# Fitting a Nanobody to a TfoX/Sxy Family Protein, Edit by Edit

The target, a TfoX/Sxy family protein from Rhodobacterales: MFGGLAIYADGNIFALLMGSGNLMLKAKGDLAQALQDEGCTQFTYNTKSKIPTAMPYWTLPDAAMDDHELACGWARGSLRQNS

The starting binder, a nanobody: QVQLVESGGALVQPGGSLRLSCAASGFTSPPAEIRWYRQAPGKEREWVAGMLPFLGDTSYEDSVKGRFTISRDDARNTVYLQMNSLKPEDTAVYYCNVDYYGDYWGQGTQVTVSS

Modelled complex:
């Protein structure tokens, strides 16, 4: 079982805070592609059937971890996409 | 093809209990998020409860906290909403919704709480 916390805005999940302390952003489509282009990693886990399953959650770019405004920019993108 | 079918809606007296089911088919992996919504006549559809299967995280709208419980049976691909201490204000059509490479909705099941 994964440890983590979902972060909501107006009943919509846009981010996870994992037990490791890693923040992950909900993203699909163009936003997910943008995160992938920045070298970010998509969350995956194994189901009970041992099949790897990719979830629509991505790490943030390293620059955003040290820059509040960059992080907020990415978060706003997720909120627009997931609301 | 992905399908969601709600069932278990009924007429029940105030204070009663009811368990709704949402049978899911056509999924090759667990959905990212599962939700219950409800819509009363003349009102907008409102979110009731949600869960992320991979975390086990659950959340509830304030008016149902402590009374409703969302749960899932992975083996049957079925999601439940256990509704206890039902009130007339819980009267609505209840819909399940999943986030699985897109939004999918069931057709709804009617819950009526009345003397």
């Amino acid at each position: 079982m994964f440890g983590g916390l979902a972060i909501y805005a107006d009943g919509n999940i846009f981010a996870l805070l994992m037990g490791s302390g890693n923040l992950m952003l909900k993203a699909k489509g163009d936003l997910a592609q943008a995160l992938q282009d920045e070298g970010c990693t998509q969350f995956t886990y194994n189901t009970k059937s041992k099949i790897p399953t990719a979830m629509p959650y991505w790490t943030l770019p390293d620059a955003a971890m040290d820059d509040h405004e960059l992080a907020c920019g990415w978060a706003r993108g997720s909120l627009r996409q997931n609301s | 093809q992905v399908q969601l079918v709600e069932s278990g809606g009924a007429l029940v007296q105030p204070g009663g209990s009811l368990r709704l089911s949402c049978a899911a088919s056509g999924f090759t992996s667990p959905p990212a998020e599962i939700r219950w919504y409800r819509q009363a006549p003349g009102k907008e559809r409102e979110w009731v409860a949600g869960m992320l299967p991979f975390l086990g995280d659950t959340s509830y709208e304030d008016s149902v906290k402590g009374r409703f419980t969302i749960s899932r049976d992975d083996a049957r691909n079925t999601v439940y909403l256990q509704m206890n201490s039902l009130k007339p204000e819980d009267t609505a059509v209840y819909y399940c919704n999943v986030d699985y490479y897109g939004d999918y909705w069931g057709q709804g099941t009617q819950v009526t709480v009345s003397s």

Residues are numbered sequentially along each chain as shown, not by an antibody scheme. Every structure and every effect on binding described here is a computational call, drawn from how a structure prediction model scored the interface; nothing was measured.

The site on the target combined a greasy surface with a few positive charges. L5, A6, Y8, I13, L16 and M18 lay on strands, as did K26, while F43, Y45, T53, M55, P56 and Y57 lay in loops, with K28 and K50 nearby.

In the starting pose, the binder's CDR2 covered much of the greasy surface. F54 sat among the target's L16, F43, Y45, M55 and Y57, L55 reached F2, G4 and L16, and L52 met I13. D57 and S59 both hydrogen-bonded to Y8. In CDR1, S29 touched T53, P30 touched T47 and A32 touched P56. E33 of CDR1 and D99 of CDR3 formed salt bridges with the target's lysines. Each design below was compared with the template, meaning the best design so far.

## 1. Design P30L + E33T

This design changed two CDR1 positions, P30L and E33T, and came out behind in the prediction, so the template stayed as it was. P30 had rested on the target's T47, and E33 had paired with K26. No reliable pose emerged for the variant, so its new contacts are unknown. Threonine has no charge to offer a lysine, which may have contributed, but the two edits were not separated.

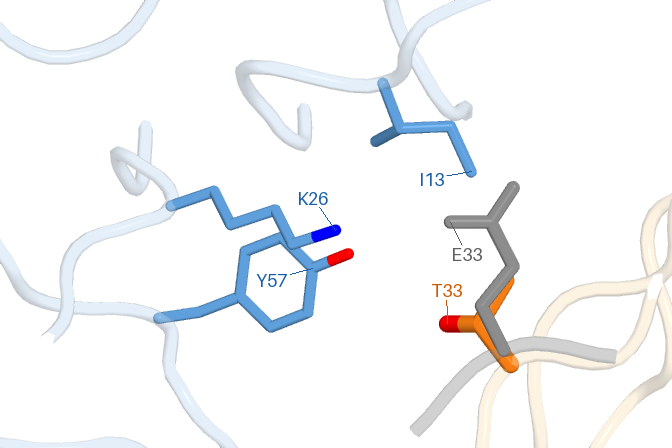
Close-up of E33T laid onto the earlier design's pose, with the old side chain in gray, the new one in orange and the target's I13, K26 and Y57 in blue. These views use one predicted model apiece and draw its polar contacts as dashes; the text counts only contacts that most of the models share.

## 2. Design R35S + F54V + D57P + S59W

R35S in CDR1 was joined by F54V, D57P and S59W in CDR2, and predicted affinity fell. The template was kept. R35 had sat near the target's K26, a like-charge pairing, yet removing it in this company brought no predicted gain. F54 had filled the pocket around F43 and Y45, while D57 and S59 had hydrogen-bonded to Y8. Valine is smaller than phenylalanine and not aromatic, a plausible part of the loss, though four edits at once leave the blame shared.

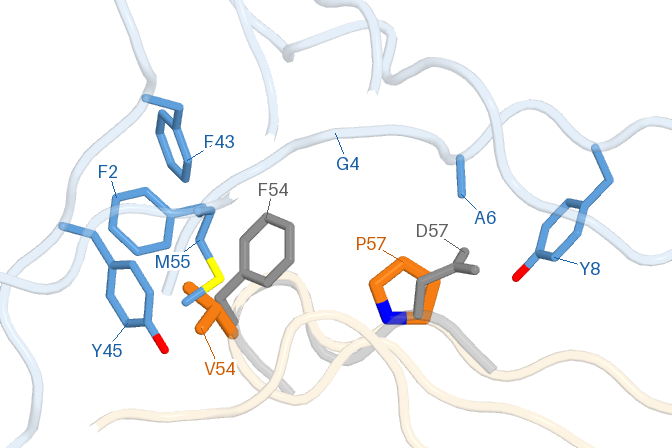
Close-up of F54V and D57P laid onto the earlier design's pose, with the target's F2, G4, A6, Y8, F43, Y45 and M55.

## 3. Design F54W

The single edit F54W, in CDR2, was predicted to be beneficial and became part of the template. W54 kept the same neighbors that F54 had: the target's L16, F43, Y45, M55 and Y57. Since the partners did not change, the likely advantage was tryptophan's larger aromatic surface against a greasy, aromatic-rich pocket.

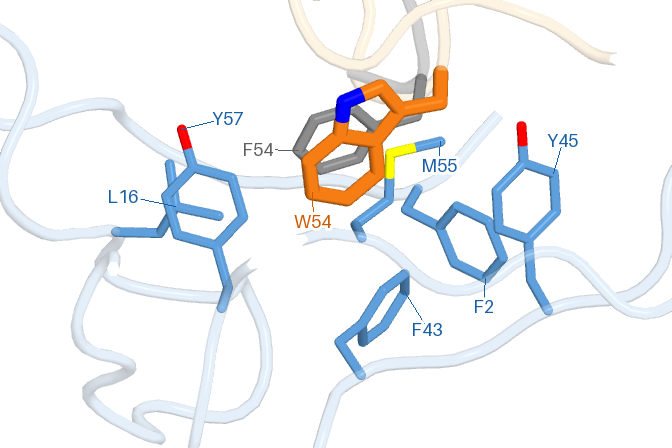
Close-up of F54W with the target's F2, L16, F43, Y45, M55 and Y57.

## 4. Design T28P

T28P, at the start of CDR1, was predicted to be strongly deleterious, and the template did not change. T28 had made only marginal contact with the target's I51, so little direct contact was at stake. Proline is rigid and may have disturbed the loop around it, but the variant had no dependable pose in which to check this.

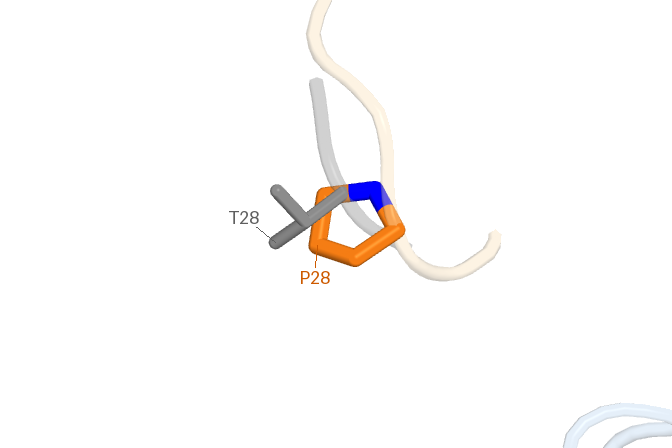
Close-up of T28P, where no target residue is close enough to be drawn.

## 5. Design T28W

T28W put a large aromatic at the same CDR1 position and was predicted to be damaging, so it was not carried forward. The contacts alone would have suggested otherwise: W28 lay firmly against the target's I51, and neighboring S29 gained a hydrogen bond to T53. Nothing in the modelled contacts explains the fall.

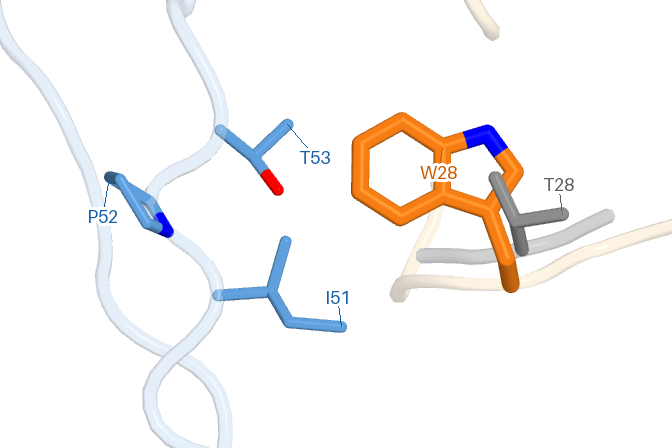
Close-up of T28W with the target's I51, P52 and T53.

## 6. Design E33F + G56N + D57Q + S59A

E33F in CDR1 was combined with G56N, D57Q and S59A in CDR2, and predicted affinity fell sharply. The template stood. In it, E33 touched the target's I13 and held a salt bridge with K26, D57 lay against A6, S59 met Y8, and G56 only grazed M1. The variant's pose could not be trusted. Phenylalanine cannot replace a negative charge beside K26, which may be one cause among the four edits.

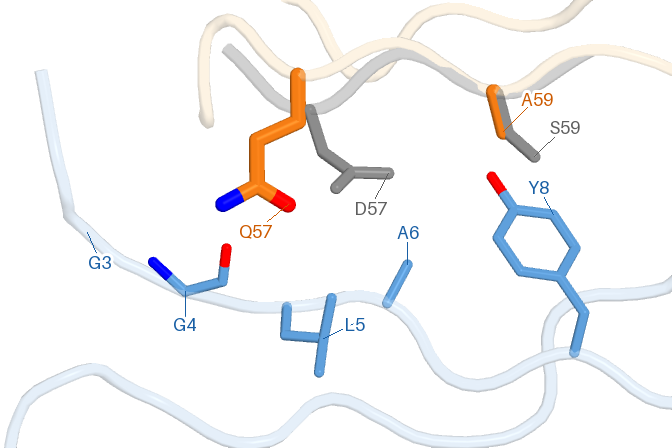
Close-up of D57Q and S59A laid onto the earlier design's pose, with the target's G3, G4, L5, A6 and Y8.

## 7. Design W54P

W54P, in CDR2, came out far behind in the prediction, and W54 stayed in the template. That tryptophan had been in contact with the target's L16, F43, Y45, M55 and Y57. Proline is much smaller and has no aromatic ring, so it probably left this pocket poorly filled, although no clear pose was available to confirm it.

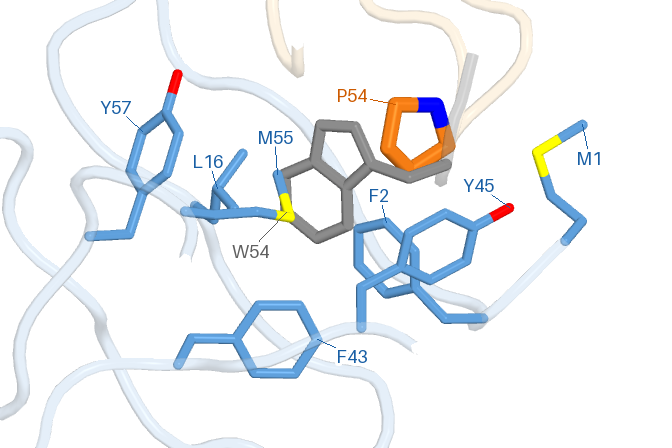
Close-up of W54P with the target's M1, F2, L16, F43, Y45, M55 and Y57.

## 8. Design E33L

E33L tested the CDR1 glutamate alone and was predicted to be highly damaging; the template kept E33. The glutamate had touched the target's I13 while pairing with K26. Leucine could in principle suit I13, but it carries no charge for K26. Losing that salt bridge is the likeliest explanation, even without a reliable pose for the variant.

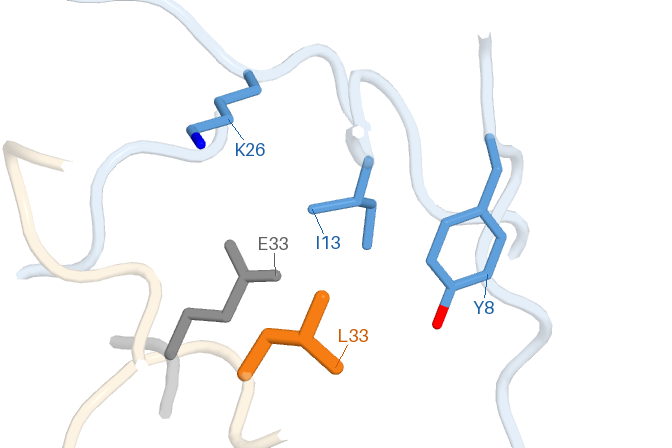
Close-up of E33L with the target's Y8, I13 and K26.

## 9. Design A32M + L52F

A32M in CDR1 and L52F in CDR2 together sent predicted affinity down steeply, leaving the template unchanged. A32 had sat against the target's P56, and L52 against I13. Both replacements were larger, so crowding is a reasonable suspicion. The model gave no firm pose, and the pair does not show which edit did the harm.

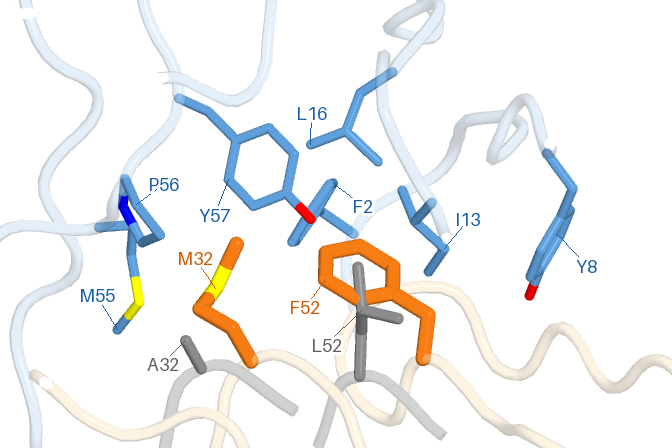
Close-up of L52F and A32M with the target's F2, Y8, I13, L16, M55, P56 and Y57.

## 10. Design L55T

L55T, a single CDR2 edit, was predicted to be severely deleterious, so L55 remained. The leucine had nestled among the target's F2, G3, G4, L16 and M18. Threonine is smaller and more polar, a poor match for those greasy neighbors, which probably accounts for the drop. Its own pose was left uncertain.

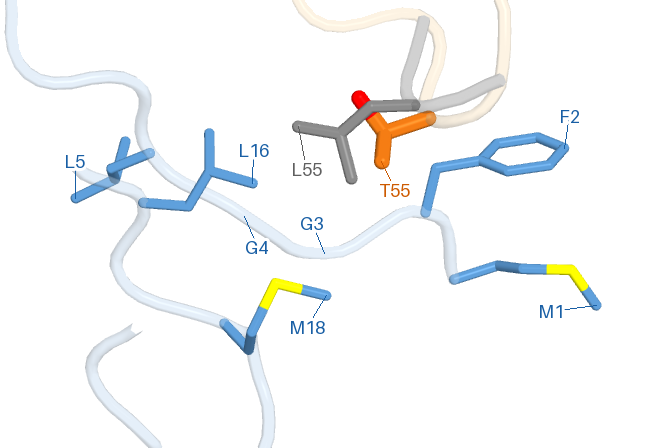
Close-up of L55T with the target's M1, F2, G3, G4, L5, L16 and M18.

## 11. Design P31G + D99S

P31G in CDR1 and D99S in CDR3 came out far behind the template, which was retained. P31 had only brushed the target's M55, whereas D99 had held a salt bridge with K28. Serine has no negative charge to keep that bridge, a likely contributor, though P31G's share is unknown and the variant's pose was unclear.

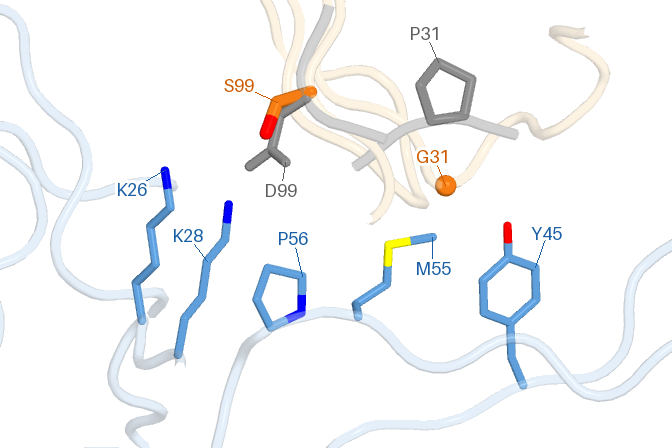
Close-up of D99S and P31G laid onto the earlier design's pose, with the target's K26, K28, Y45, M55 and P56.

## 12. Design D57M

D57M, alone in CDR2, was predicted to be disadvantageous and was dropped. M57 touched more of the target than D57 had, reaching F2 and L5 as well as A6, and S59 gained a hydrogen bond to Y8. Against that, L55 lost its contact with G4. The overall contact picture does not account for the lower prediction.

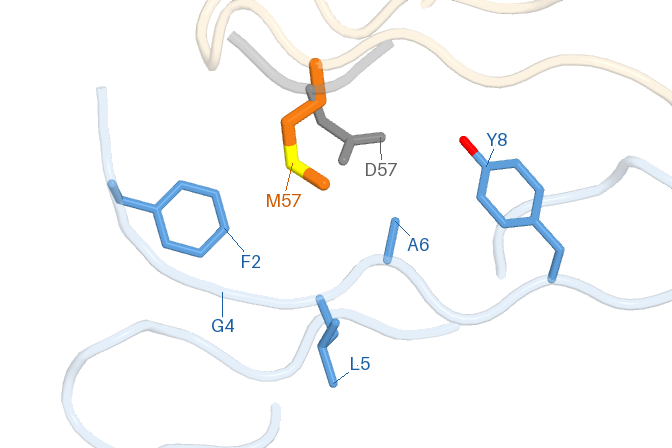
Close-up of D57M with the target's F2, G4, L5, A6 and Y8.

## 13. Design G56N + Y101E

G56N in CDR2 and Y101E in CDR3 were together predicted to be neutral, so the template was left as it was. N56 settled against the target's M1, which G56 had merely grazed. Y101 had made light contact with T53 and A54, and E101 held no lasting contact at all. A small gain and a small loss may have offset each other.

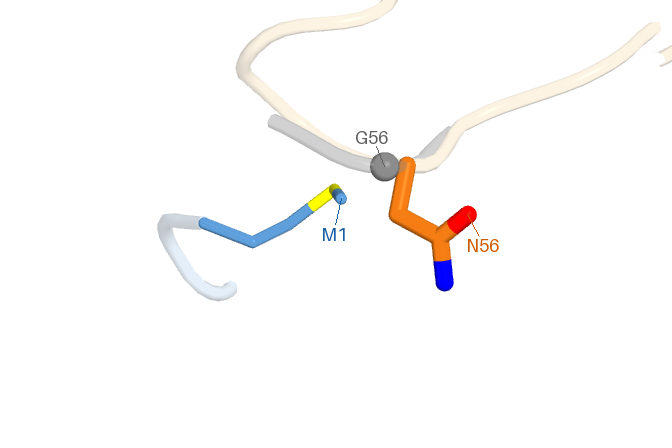
Close-up of G56N with the target's M1.

## 14. Design L55G + Y101S

L55G in CDR2 and Y101S in CDR3 produced a steep fall in predicted affinity, and the template survived. L55 had been buried against the target's F2, G3, G4, L16 and M18, while Y101 had touched T53 and A54 lightly. Glycine has no side chain to cover that greasy patch, the probable main loss, but the edits were made together and no pose was secure.

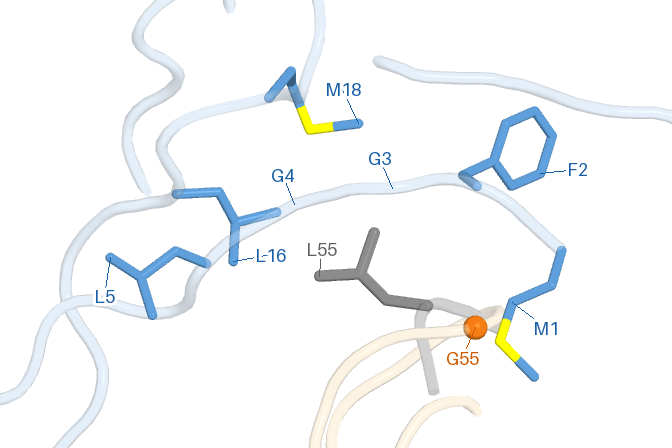
Close-up of L55G laid onto the earlier design's pose, with the target's M1, F2, G3, G4, L5, L16 and M18.

## 15. Design S29G + P30I

Two neighboring CDR1 edits, S29G and P30I, came out ahead in the prediction and both joined the template. G29 made less contact with the target's T53 than S29 had, but I30 lay against Y45 and its backbone hydrogen-bonded to T53. Elsewhere W54 reached F2, D57 met Y8 and Y100 met T53, while L55 let go of G4. Isoleucine's greasy side chain suits Y45, though the pair shares the credit.

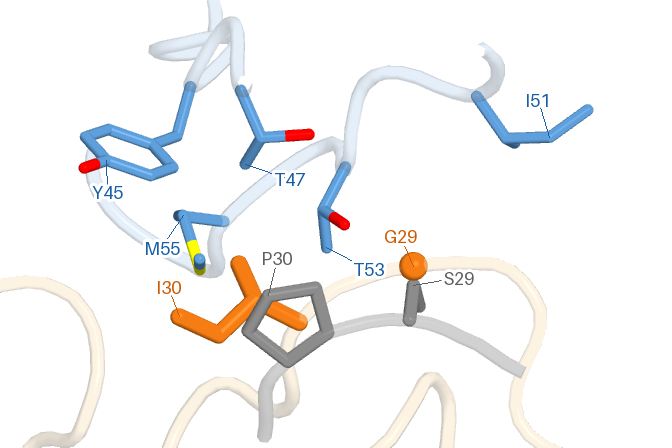
Close-up of P30I and S29G with the target's Y45, T47, I51, T53 and M55.

## 16. Design G29F + D57Y

G29F in CDR1 and D57Y in CDR2 were predicted to be strongly damaging as a pair, and the template held. The pose shifted. F29 found no stable partner, and Y57 touched the target's L5, A6 and Y8 but gave up D57's hydrogen bond to Y8. I30's backbone bond to T53 and A32's contact with P56 also disappeared. Bulk in place of glycine may have upset CDR1, but the two effects cannot be separated.

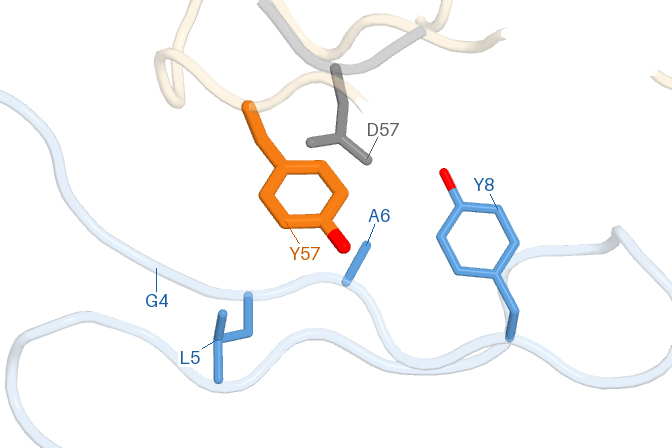
Close-up of D57Y with the target's G4, L5, A6 and Y8.

## 17. Design T28P + A32S + S59E + D99E

This design joined T28P and A32S in CDR1 with S59E in CDR2 and D99E in CDR3. It was predicted to be advantageous, and all four edits entered the template. P28 stayed against the target's I51 and added a backbone-to-backbone hydrogen bond, S32 kept its place on P56, and E59 lay more firmly on Y8. E99 bridged both K26 and K28, where D99 had held only K28; glutamate keeps the charge on a longer side chain, which may have helped. D57 lost its contacts with Y8. T28P had fared badly alone in an earlier template, so its effect here may depend on its surroundings.

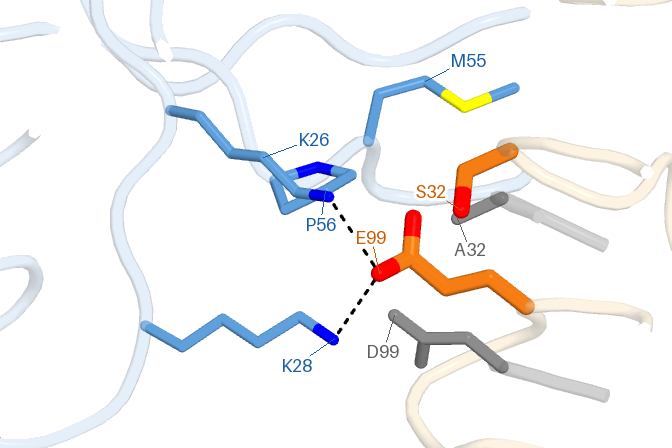
Close-up of D99E and A32S with the target's K26, K28, M55 and P56.

## 18. Design P28T + G29S + W54F + D57M

P28T and G29S in CDR1, with W54F and D57M in CDR2, came out far behind in the prediction, so the template was not replaced. T28 lost both the contact and the backbone bond with the target's I51, and I30's backbone bond to T53 went too. F54 no longer reached L16, and L55 left G3 and G4. The smaller aromatic at 54 fits the loss, but so do the other changes.

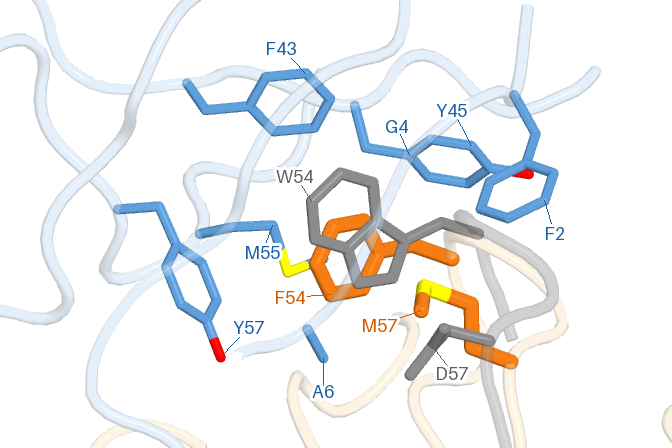
Close-up of W54F and D57M with the target's F2, G4, A6, F43, Y45, M55 and Y57.

## The best design and what this target wants

The best design overall was the one from section 17, carrying T28P, S29G, P30I, A32S, F54W, S59E and D99E. It was predicted to bind far better than the start: QVQLVESGGALVQPGGSLRLSCAASGFPGIPSEIRWYRQAPGKEREWVAGMLPWLGDTEYEDSVKGRFTISRDDARNTVYLQMNSLKPEDTAVYYCNVEYYGDYWGQGTQVTVSS

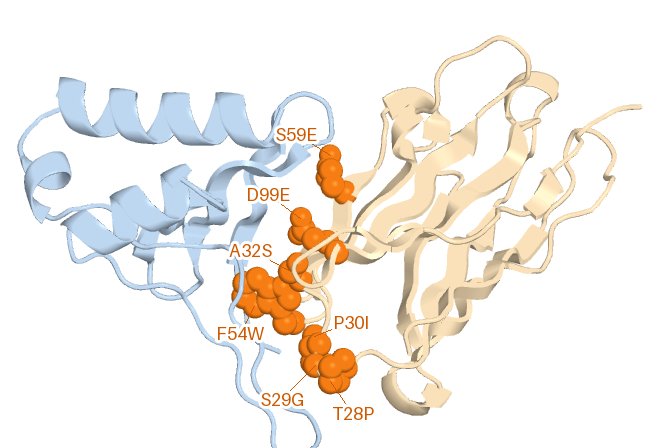
The whole final complex, with the target in pale blue, the binder in pale orange and the side chains that differ from the start as orange spheres.

The predictions favor a large aromatic at binder position 54, set among the target's L16, F43, Y45, M55 and Y57. Tryptophan beat phenylalanine in a direct test, and proline there was costly. Position 55 wants a greasy side chain: leucine held up, threonine alone failed badly, and glycine failed in company. L52, against I13, is best left alone, though its only test came paired with A32M.

Acids belong opposite the target's lysines. E33 faces K26, and every neutral replacement came out behind, including leucine on its own. At 99, glutamate joined a winning set while serine joined a losing one.

CDR1 calls for more caution. Isoleucine at 30 beside glycine at 29 was favored as a pair, and proline at 28 appeared in the best design despite failing alone earlier, so these residues are best judged together. D57 is worth keeping, since methionine alone was predicted to be worse and no other replacement tried there was in a winning design. Glutamate at 59, near Y8, is promising but was never isolated.

What to avoid, on these predictions, is shrinking the side chains at 54 or 55, removing the acid at 33, or trusting added contact by itself: T28W and D57M both gained contacts and still came out behind.